# Reading a minibinder's interface with a phage protein

The target is a phage protein from Phascolarctobacterium.

Target sequence: MAGLAKEFEQLGCWESATEEENIVIYGMDFEDEKVFIVFTDDMGKTPVDAKASLVAACYSEDDCFYWGKELENFAAWQHMCNEYKPGSSALLHALEVYELPKNKTK

Starting minibinder: GPGYELKNFRIIRLERIILRIEGREQLIDVVIWEHEDPDAPLRYAVHIFIPPGRVRDRPIGLLVAAAEFETEEEAEAYVERVLRRLAAHN

Modelled complex:
């Protein structure tokens, strides 16, 4: 699964296997907020296409789902990571307030 | 299992359904939330999951879709659009 693995790693994301042998997901821990973010594509599978939608989910350390966010594509996540330090509260806030461009939503 | 805790929202719909996707039956969790404040500009949130996976040995679902809306009708329509999209992959 060549996809976006190196790109996520370069932005400070970890990689995790899932119960499905062919599905890998990416994420990032936010220690001060005691949450972590998990990235999937819009089928709940491995993000492999930089042009496709990217879905982010926020979970507590106790595995409680807090919120979710649809990102236009990988570049949207990359842009946030270029402005804010990996794992920082500022990055988490930027993700939490992110809004899809109007022209991309239906 | 893990809970759902969207701040200032309450669950008004929580369903587990079965869709055929790519020749397999797949469980899908659909959650619709309503904001506790009746004057909130986006009163409804939708989250759709594939339940449950294991992520770093944690039993969490895999999020497929997330959005917020002004009305329940928009939220319901979004659910229908996402489910049709998922089912269209066989």
């Amino acid at each position: 699964m060549a996809g976006l693995a190196k790109e996520f790693e370069q932005l400070g994301c970890w990689e995790s296997a899932t119960e499905e042998e062919n599905i890998v997901i990416y994420g990032m821990d936010f220690e001060d907020e005691k949450v972590f973010i998990v990235f999937t594509d819009d089928m709940g599978k491995t993000p492999v296409d930089a042009k496709a939608s990217l879905v982010a989910a926020c979970y507590s350390e106790d595995d409680c789902f807090y919120w979710g966010k649809e990102l236009e594509n990988f570049a949207a996540w990359q842009h946030m990571c270029n402005e804010y330090k990996p794992g920082s509260s500022a990055l988490l806030h930027a993700l939490e307030v992110y809004e899809l461009p109007k022209n991309k939503t239906k | 299992g893990p809970g759902y805790e969207l701040k200032n929202f309450r669950i008004i719909r929580l369903e587990r359904i079965i869709l055929r996707i790519e020749g397999r039956e797949q469980l899908i969790d659909v959650v619709i939330w309503e904001h506790e404040d009746p004057d909130a500009p986006l009163r409804y949130a939708v989250h759709i999951f594939i339940p449950p996976g294991r992520v770093r040995d944690r039993p969490i679902g895999l999020l497929v879709a997330a959005a917020e809306f002004e009305t329940e009708e928009e939220a319901e329509a979004y659910v229908e659009r996402v489910l049709r999209r998922l089912a269209a992959h066989n």

All structures and binding effects here are computed, and only experiments could confirm them.

## The binder's sixth strand and its approach

Hypothetically, would Y4W+E22K+V55E+L63A make this binder worse or better at binding the target?

Prediction: Far worse. No reliable bound structure emerges. In the starting design, binder L63 rests against target V55, A57, F65 and G68, while Y4 touches target F65, V55 touches target W14 and I25, and E22 pairs with target K45. Shrinking or charging nonpolar contacts and reversing a paired charge could all contribute.

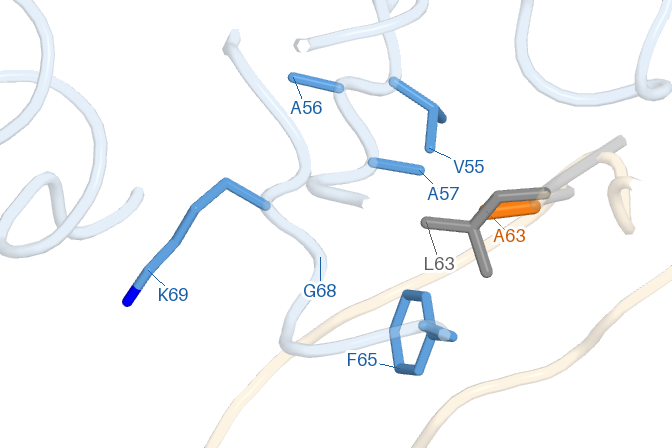
L63A beside target V55, A57, F65 and G68, with the old side chain gray, the new one orange and target residues blue. Dashes in these pictures mark polar contacts in a single prediction; the discussion ignores those that don't recur across predictions.

How does the G61W variant fare against the target, compared with the starting design?

Prediction: It fares better and becomes the incumbent, the design to beat. This loop position keeps its backbone hydrogen bond to target Y59, and binder L62 loses contact with target I25. The contacts don't explain the gain, though replacing flexible glycine may steady the loop.

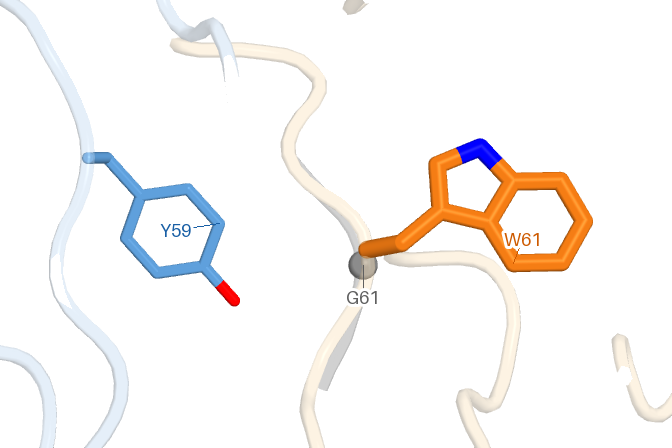
G61W beside target Y59.

Is complex formation favoured or disfavoured by G3K+Q26K+R58H+W61P?

Prediction: Favoured, and all four swaps carry forward. Binder K3 adds packing on target C64, and K26 gains a salt bridge to target E20. H58 still lies against target F36, E61 and D63, but a hydrogen bond to D63 replaces arginine's salt bridge there and its bond to the E61 backbone. P61 keeps the bond to target Y59 and may stiffen the loop. No swap can be credited separately.

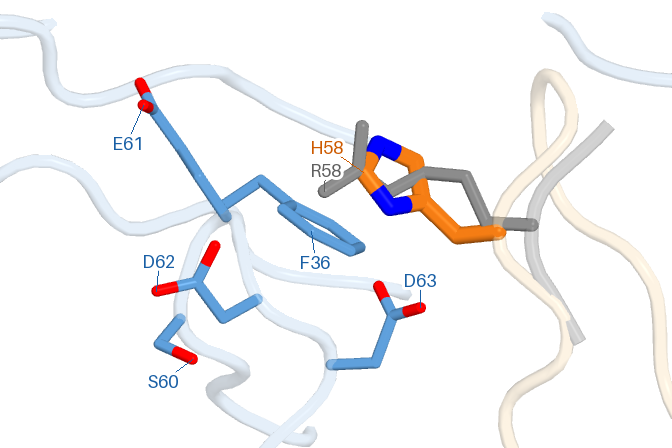
R58H among target F36, E61 and D63.

## Along the target's C64–K69 strand

Would E5S make binding worse or better?

Prediction: Neither, so the incumbent stays. In the binder's N-terminal loop, serine gives up packing on target C64 but still touches Y66 and bonds backbone to backbone with F65. That bond needs no particular side chain, which may explain the tolerance.

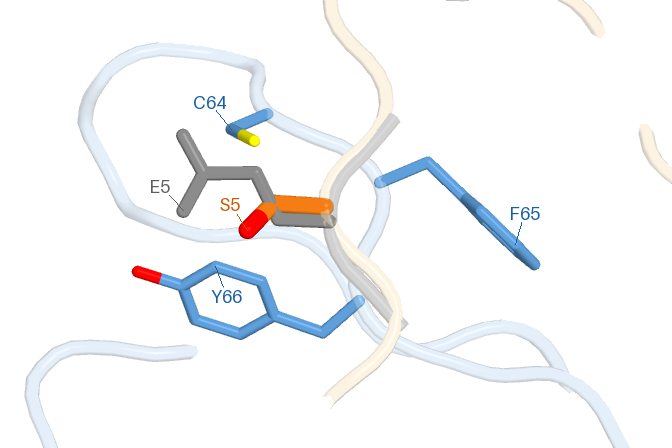
E5S beside target C64, F65 and Y66.

How does K3Y+R24K+A66S+A67F compare with the incumbent?

Prediction: It fares worse. Binder Y3 keeps lysine's contacts, but the shorter K24 loses the salt bridge to target E20. In the sixth strand, S66 gains a hydrogen bond to the backbone of target G68 and loses packing on K69, while F67 newly reaches target L100 and K106. The added contacts apparently fail to offset the costs.

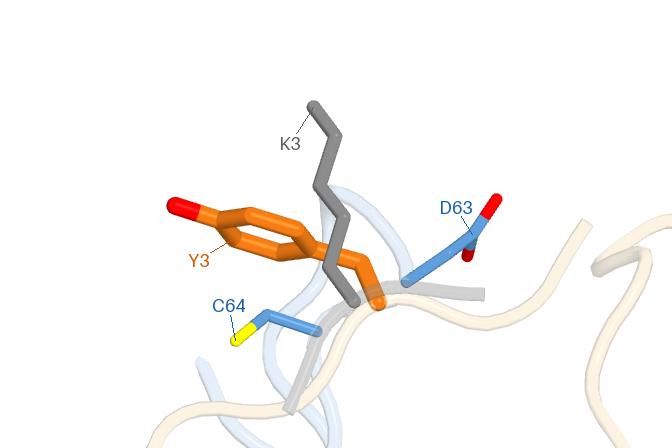
K3Y near target D63 and C64.

## The target's loops around M43 and E19

Does E5L+H58N+V64K+R81L favour or disfavour the complex?

Prediction: It is strongly disfavoured. Binder L5 preserves the old contacts, and position 81 had little to lose. N58, however, leaves target F36 and E61 and only grazes D63. K64 bonds to the backbone of target M43 but stops packing on D42, and binder R85 loses its hydrogen bond to the D42 backbone. Either weakened patch could be responsible.

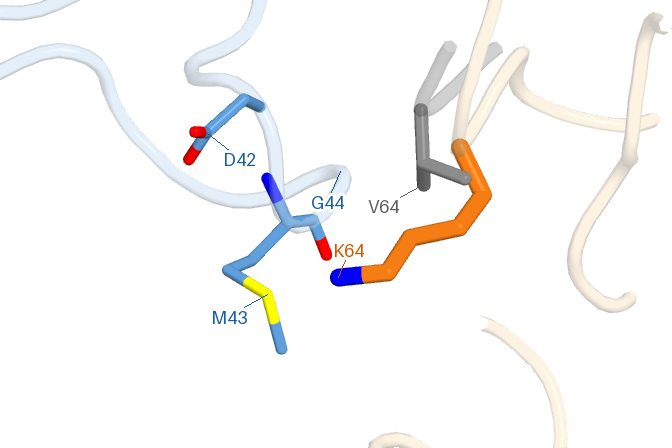
V64K beside target D42, M43 and G44.

Would the binder do worse or better with R24S+L42I+R54W+L86F?

Prediction: Worse. Binder S24 is too short and uncharged to keep the salt bridge with target E20. W54 exchanges its salt bridge with target E19 for a hydrogen bond, F86 packs on target M43 as leucine did, and position 42 stays off the interface. Less charge pairing with this acidic loop is a plausible cause.

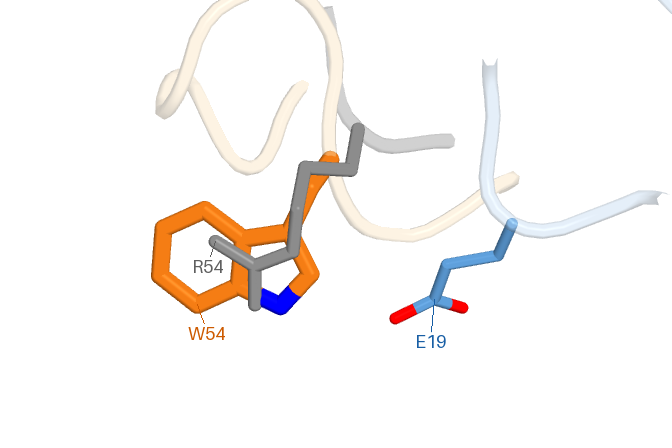
R54W beside target E19.

## The binder's fourth and sixth strands and their surroundings

How does V55I+R56L+A65M+F69E fare against the incumbent?

Prediction: It fares far worse. Binder I55 keeps target I25 but loses W14. L56 still packs on target W14 and S16, without the backbone bond to S16 or the salt bridge to D29. M65 gains contacts with target D42 and E70. Position 69 has no steady target contact either way, though replacing an aromatic ring with a charge could unsettle the binder's fold.

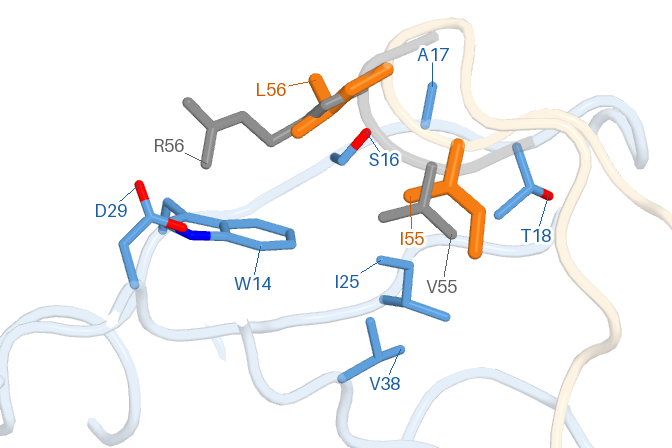
V55I and R56L near target W14, S16, I25 and D29.

Is binding favoured or disfavoured by Y4F+E5D+A65L+R85A?

Prediction: Strongly disfavoured. Binder F4 still packs on target F65, and L65 only brushes target D42. D5 loses target C64, a loss that E5S tolerated. Suspicion therefore falls on the helix, where A85 gives up arginine's salt bridge, hydrogen bond and packing with target D42, though that swap is not isolated.

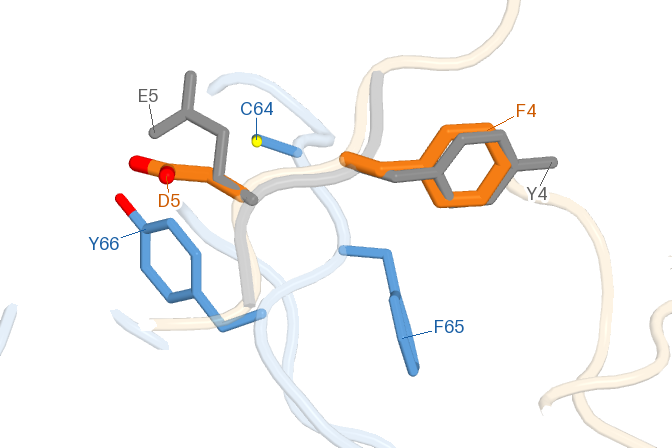
E5D and Y4F beside target C64, F65 and Y66.

Would P52A+L63D+V64A+E70I weaken or strengthen binding?

Prediction: It weakens binding. Binder D63 keeps its backbone bond to target T40 and packing on V55, but loses A57, F65 and G68; a carboxylate probably suits this nonpolar patch poorly. A64 loses target D42, and the salt bridges from binder R54 and R85 disappear. A52 gains a backbone bond to target E19 and packing on T18, apparently too little to compensate. I70 stays clear of the target.

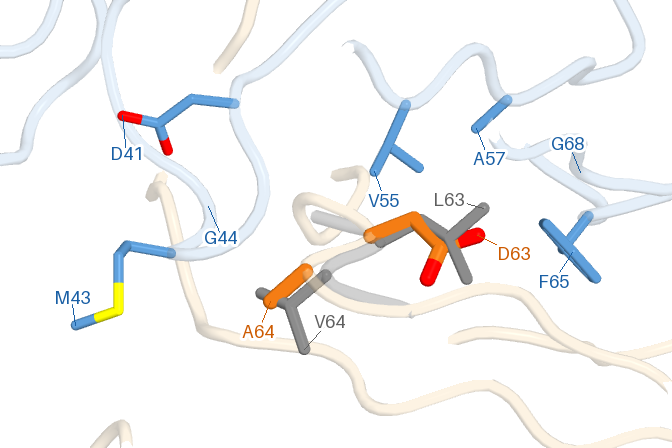
L63D and V64A near target M43, V55, A57, F65 and G68.

## Charged and aromatic contacts across the binder's sheet

How does the E22M+R24A+F49R+H58L variant compare?

Prediction: It fares far worse, with no dependable bound arrangement to inspect. The swaps remove the charges that paired with target K45 and E20, the ring that lay on target F65, and the histidine that bonded to target D63. Their separate costs are unknown.

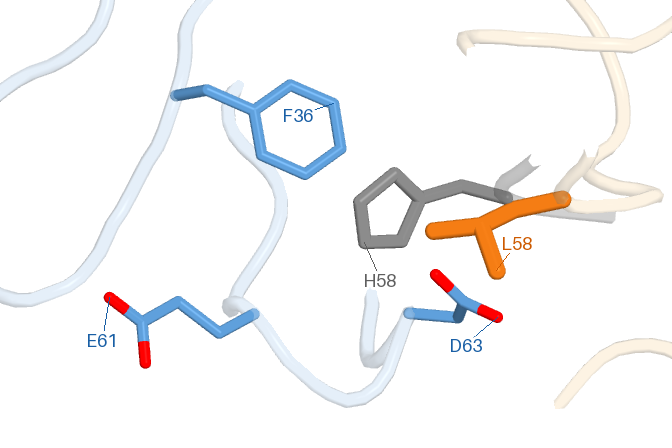
H58L with target F36, E61 and D63.

Is complex formation helped or hindered by R54Q?

Prediction: Neither, and the incumbent stands. Glutamine in the binder's fourth strand still packs on target E19 but forms no salt bridge. That bridge seems dispensable, which makes its loss a weaker explanation for the earlier R54W variant.

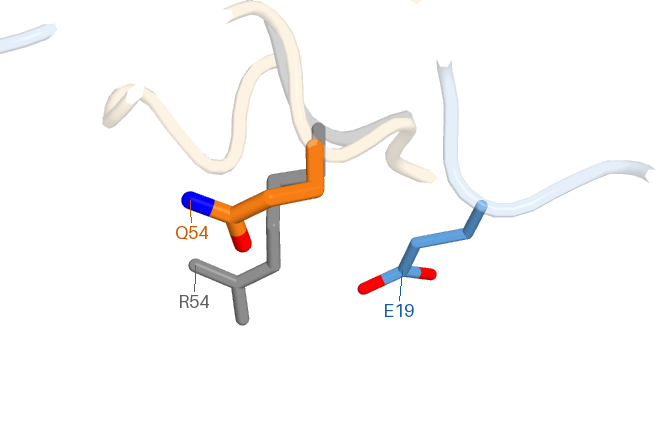
R54Q beside target E19.

Would H47N make this a worse binder or a better one?

Prediction: Neither, so H47 stays. In the binder's third strand, asparagine packs on target F65 as histidine did, suggesting that this contact needs no ring.

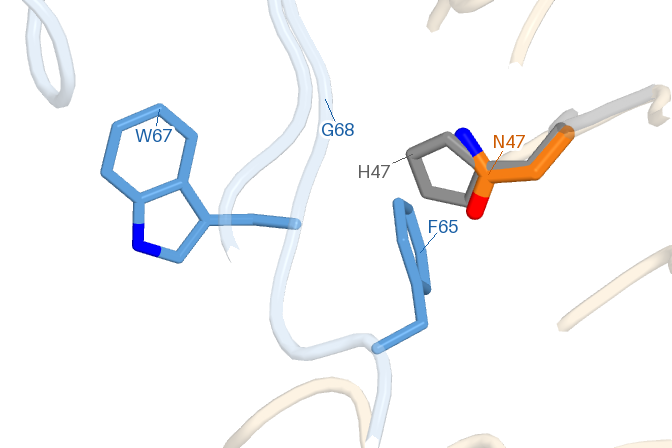
H47N near target F65, W67 and G68.

How does R56N measure up to the incumbent?

Prediction: It fares about equally and is not adopted. Binder N56 loses the salt bridge to target D29 and packing on S16. It keeps W14 and the backbone bond to S16, and adds another hydrogen bond to that serine. Unlike the earlier leucine, asparagine can offer a polar substitute.

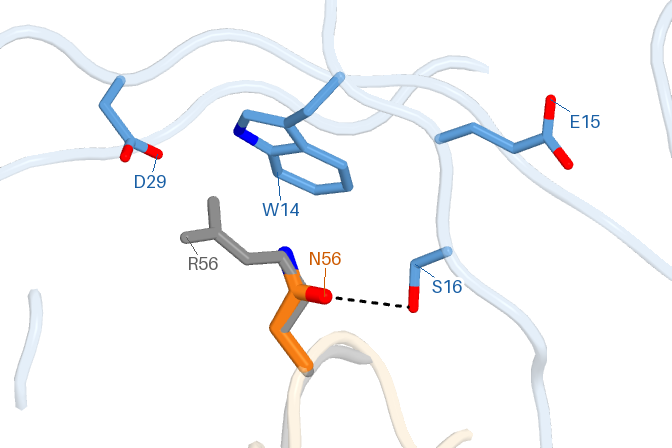
R56N beside target W14, S16 and D29.

## The binder's N-terminal loop and the charges beyond it

Is the complex favoured or disfavoured by K3R+Y4W+E22R+F49V?

Prediction: Strongly disfavoured. Binder R3 and W4 retain their contacts with target C64 and F65, but the smaller V49 no longer reaches F65. R22 finds a salt bridge with target E20, yet places a positive charge near target K45, glutamate's former partner. Repulsion and lost packing are both plausible causes.

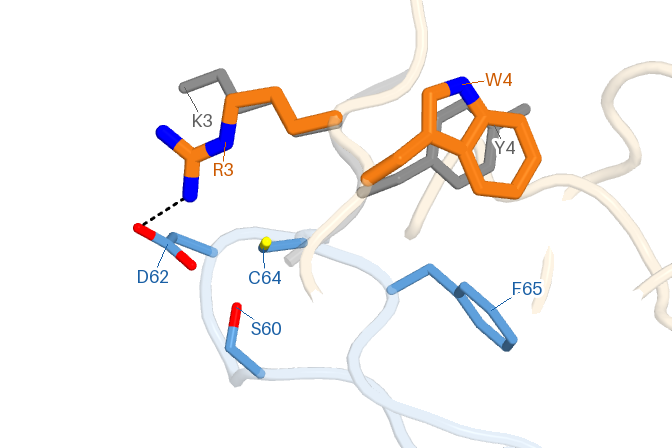
K3R and Y4W near target C64 and F65.

Would K3N+E5F+A67L+R85E make binding worse or better?

Prediction: Far worse. Binder N3 and F5 keep their backbone bonds to target F65, but both lose C64, and F5 also loses Y66. L67 only skims target E70 and L100. E85 loses every interaction with target D42, as might be expected of one acid replacing the partner of another.

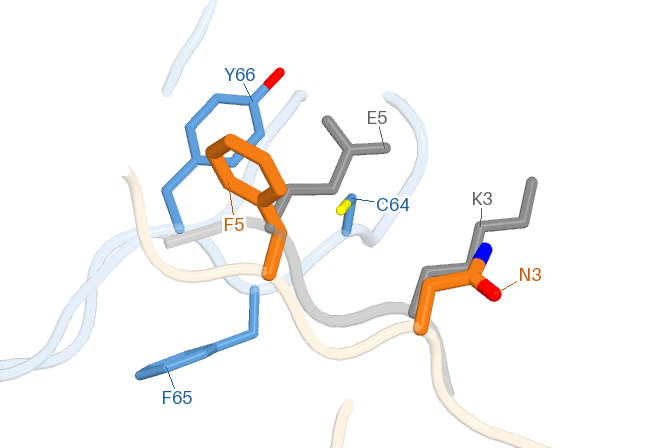
E5F and K3N beside target C64, F65 and Y66.

## What this target wants

The best design overall is the start with G3K+Q26K+R58H+G61P, and it is predicted to bind far better than the start.

Final sequence: GPKYELKNFRIIRLERIILRIEGREKLIDVVIWEHEDPDAPLRYAVHIFIPPGRVRDHPIPLLVAAAEFETEEEAEAYVERVLRRLAAHN

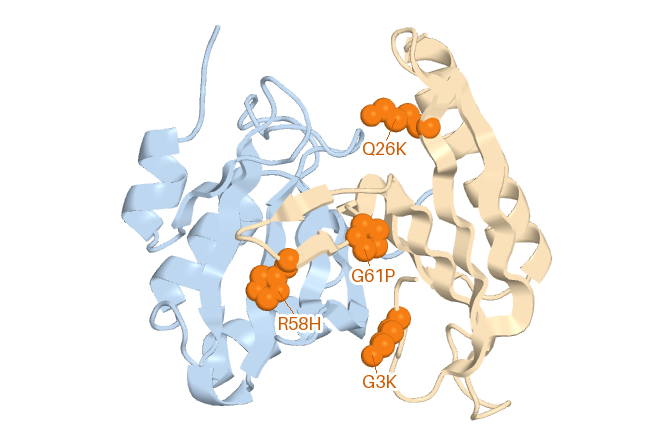
The final complex, with the target pale blue, the binder pale orange and side chains that differ from the start as orange spheres.

The predictions favour a mostly nonpolar centre: binder F49 against target F65, L63 across target V55, A57, F65 and G68, and valines at binder 55 and 64 against target W14 and M43, respectively. Binder H58 suits the target's F36 and D63, offering both packing and a hydrogen bond. Backbone bonds from binder 3 and 5 to target F65, and from 61 to target Y59, survive varied side chains, with proline at 61 in the best design.

Around this centre, the predictions favour complementary charges: binder E22 for target K45, R24 and K26 for target E20, and R85 for target D42. Evidence for these charges and the central side chains comes from combined swaps, so individual contributions remain uncertain. Single swaps indicate room for serine at binder 5, asparagine at 47 or 56, and glutamine at 54.

The predictions argue against shrinking or charging binder 49 and 63, putting a positive charge at 22, or removing arginine from 24 or 85. Larger nonpolar residues at binder 65 and 67 appear only in variants predicted to bind worse, even when they add contacts.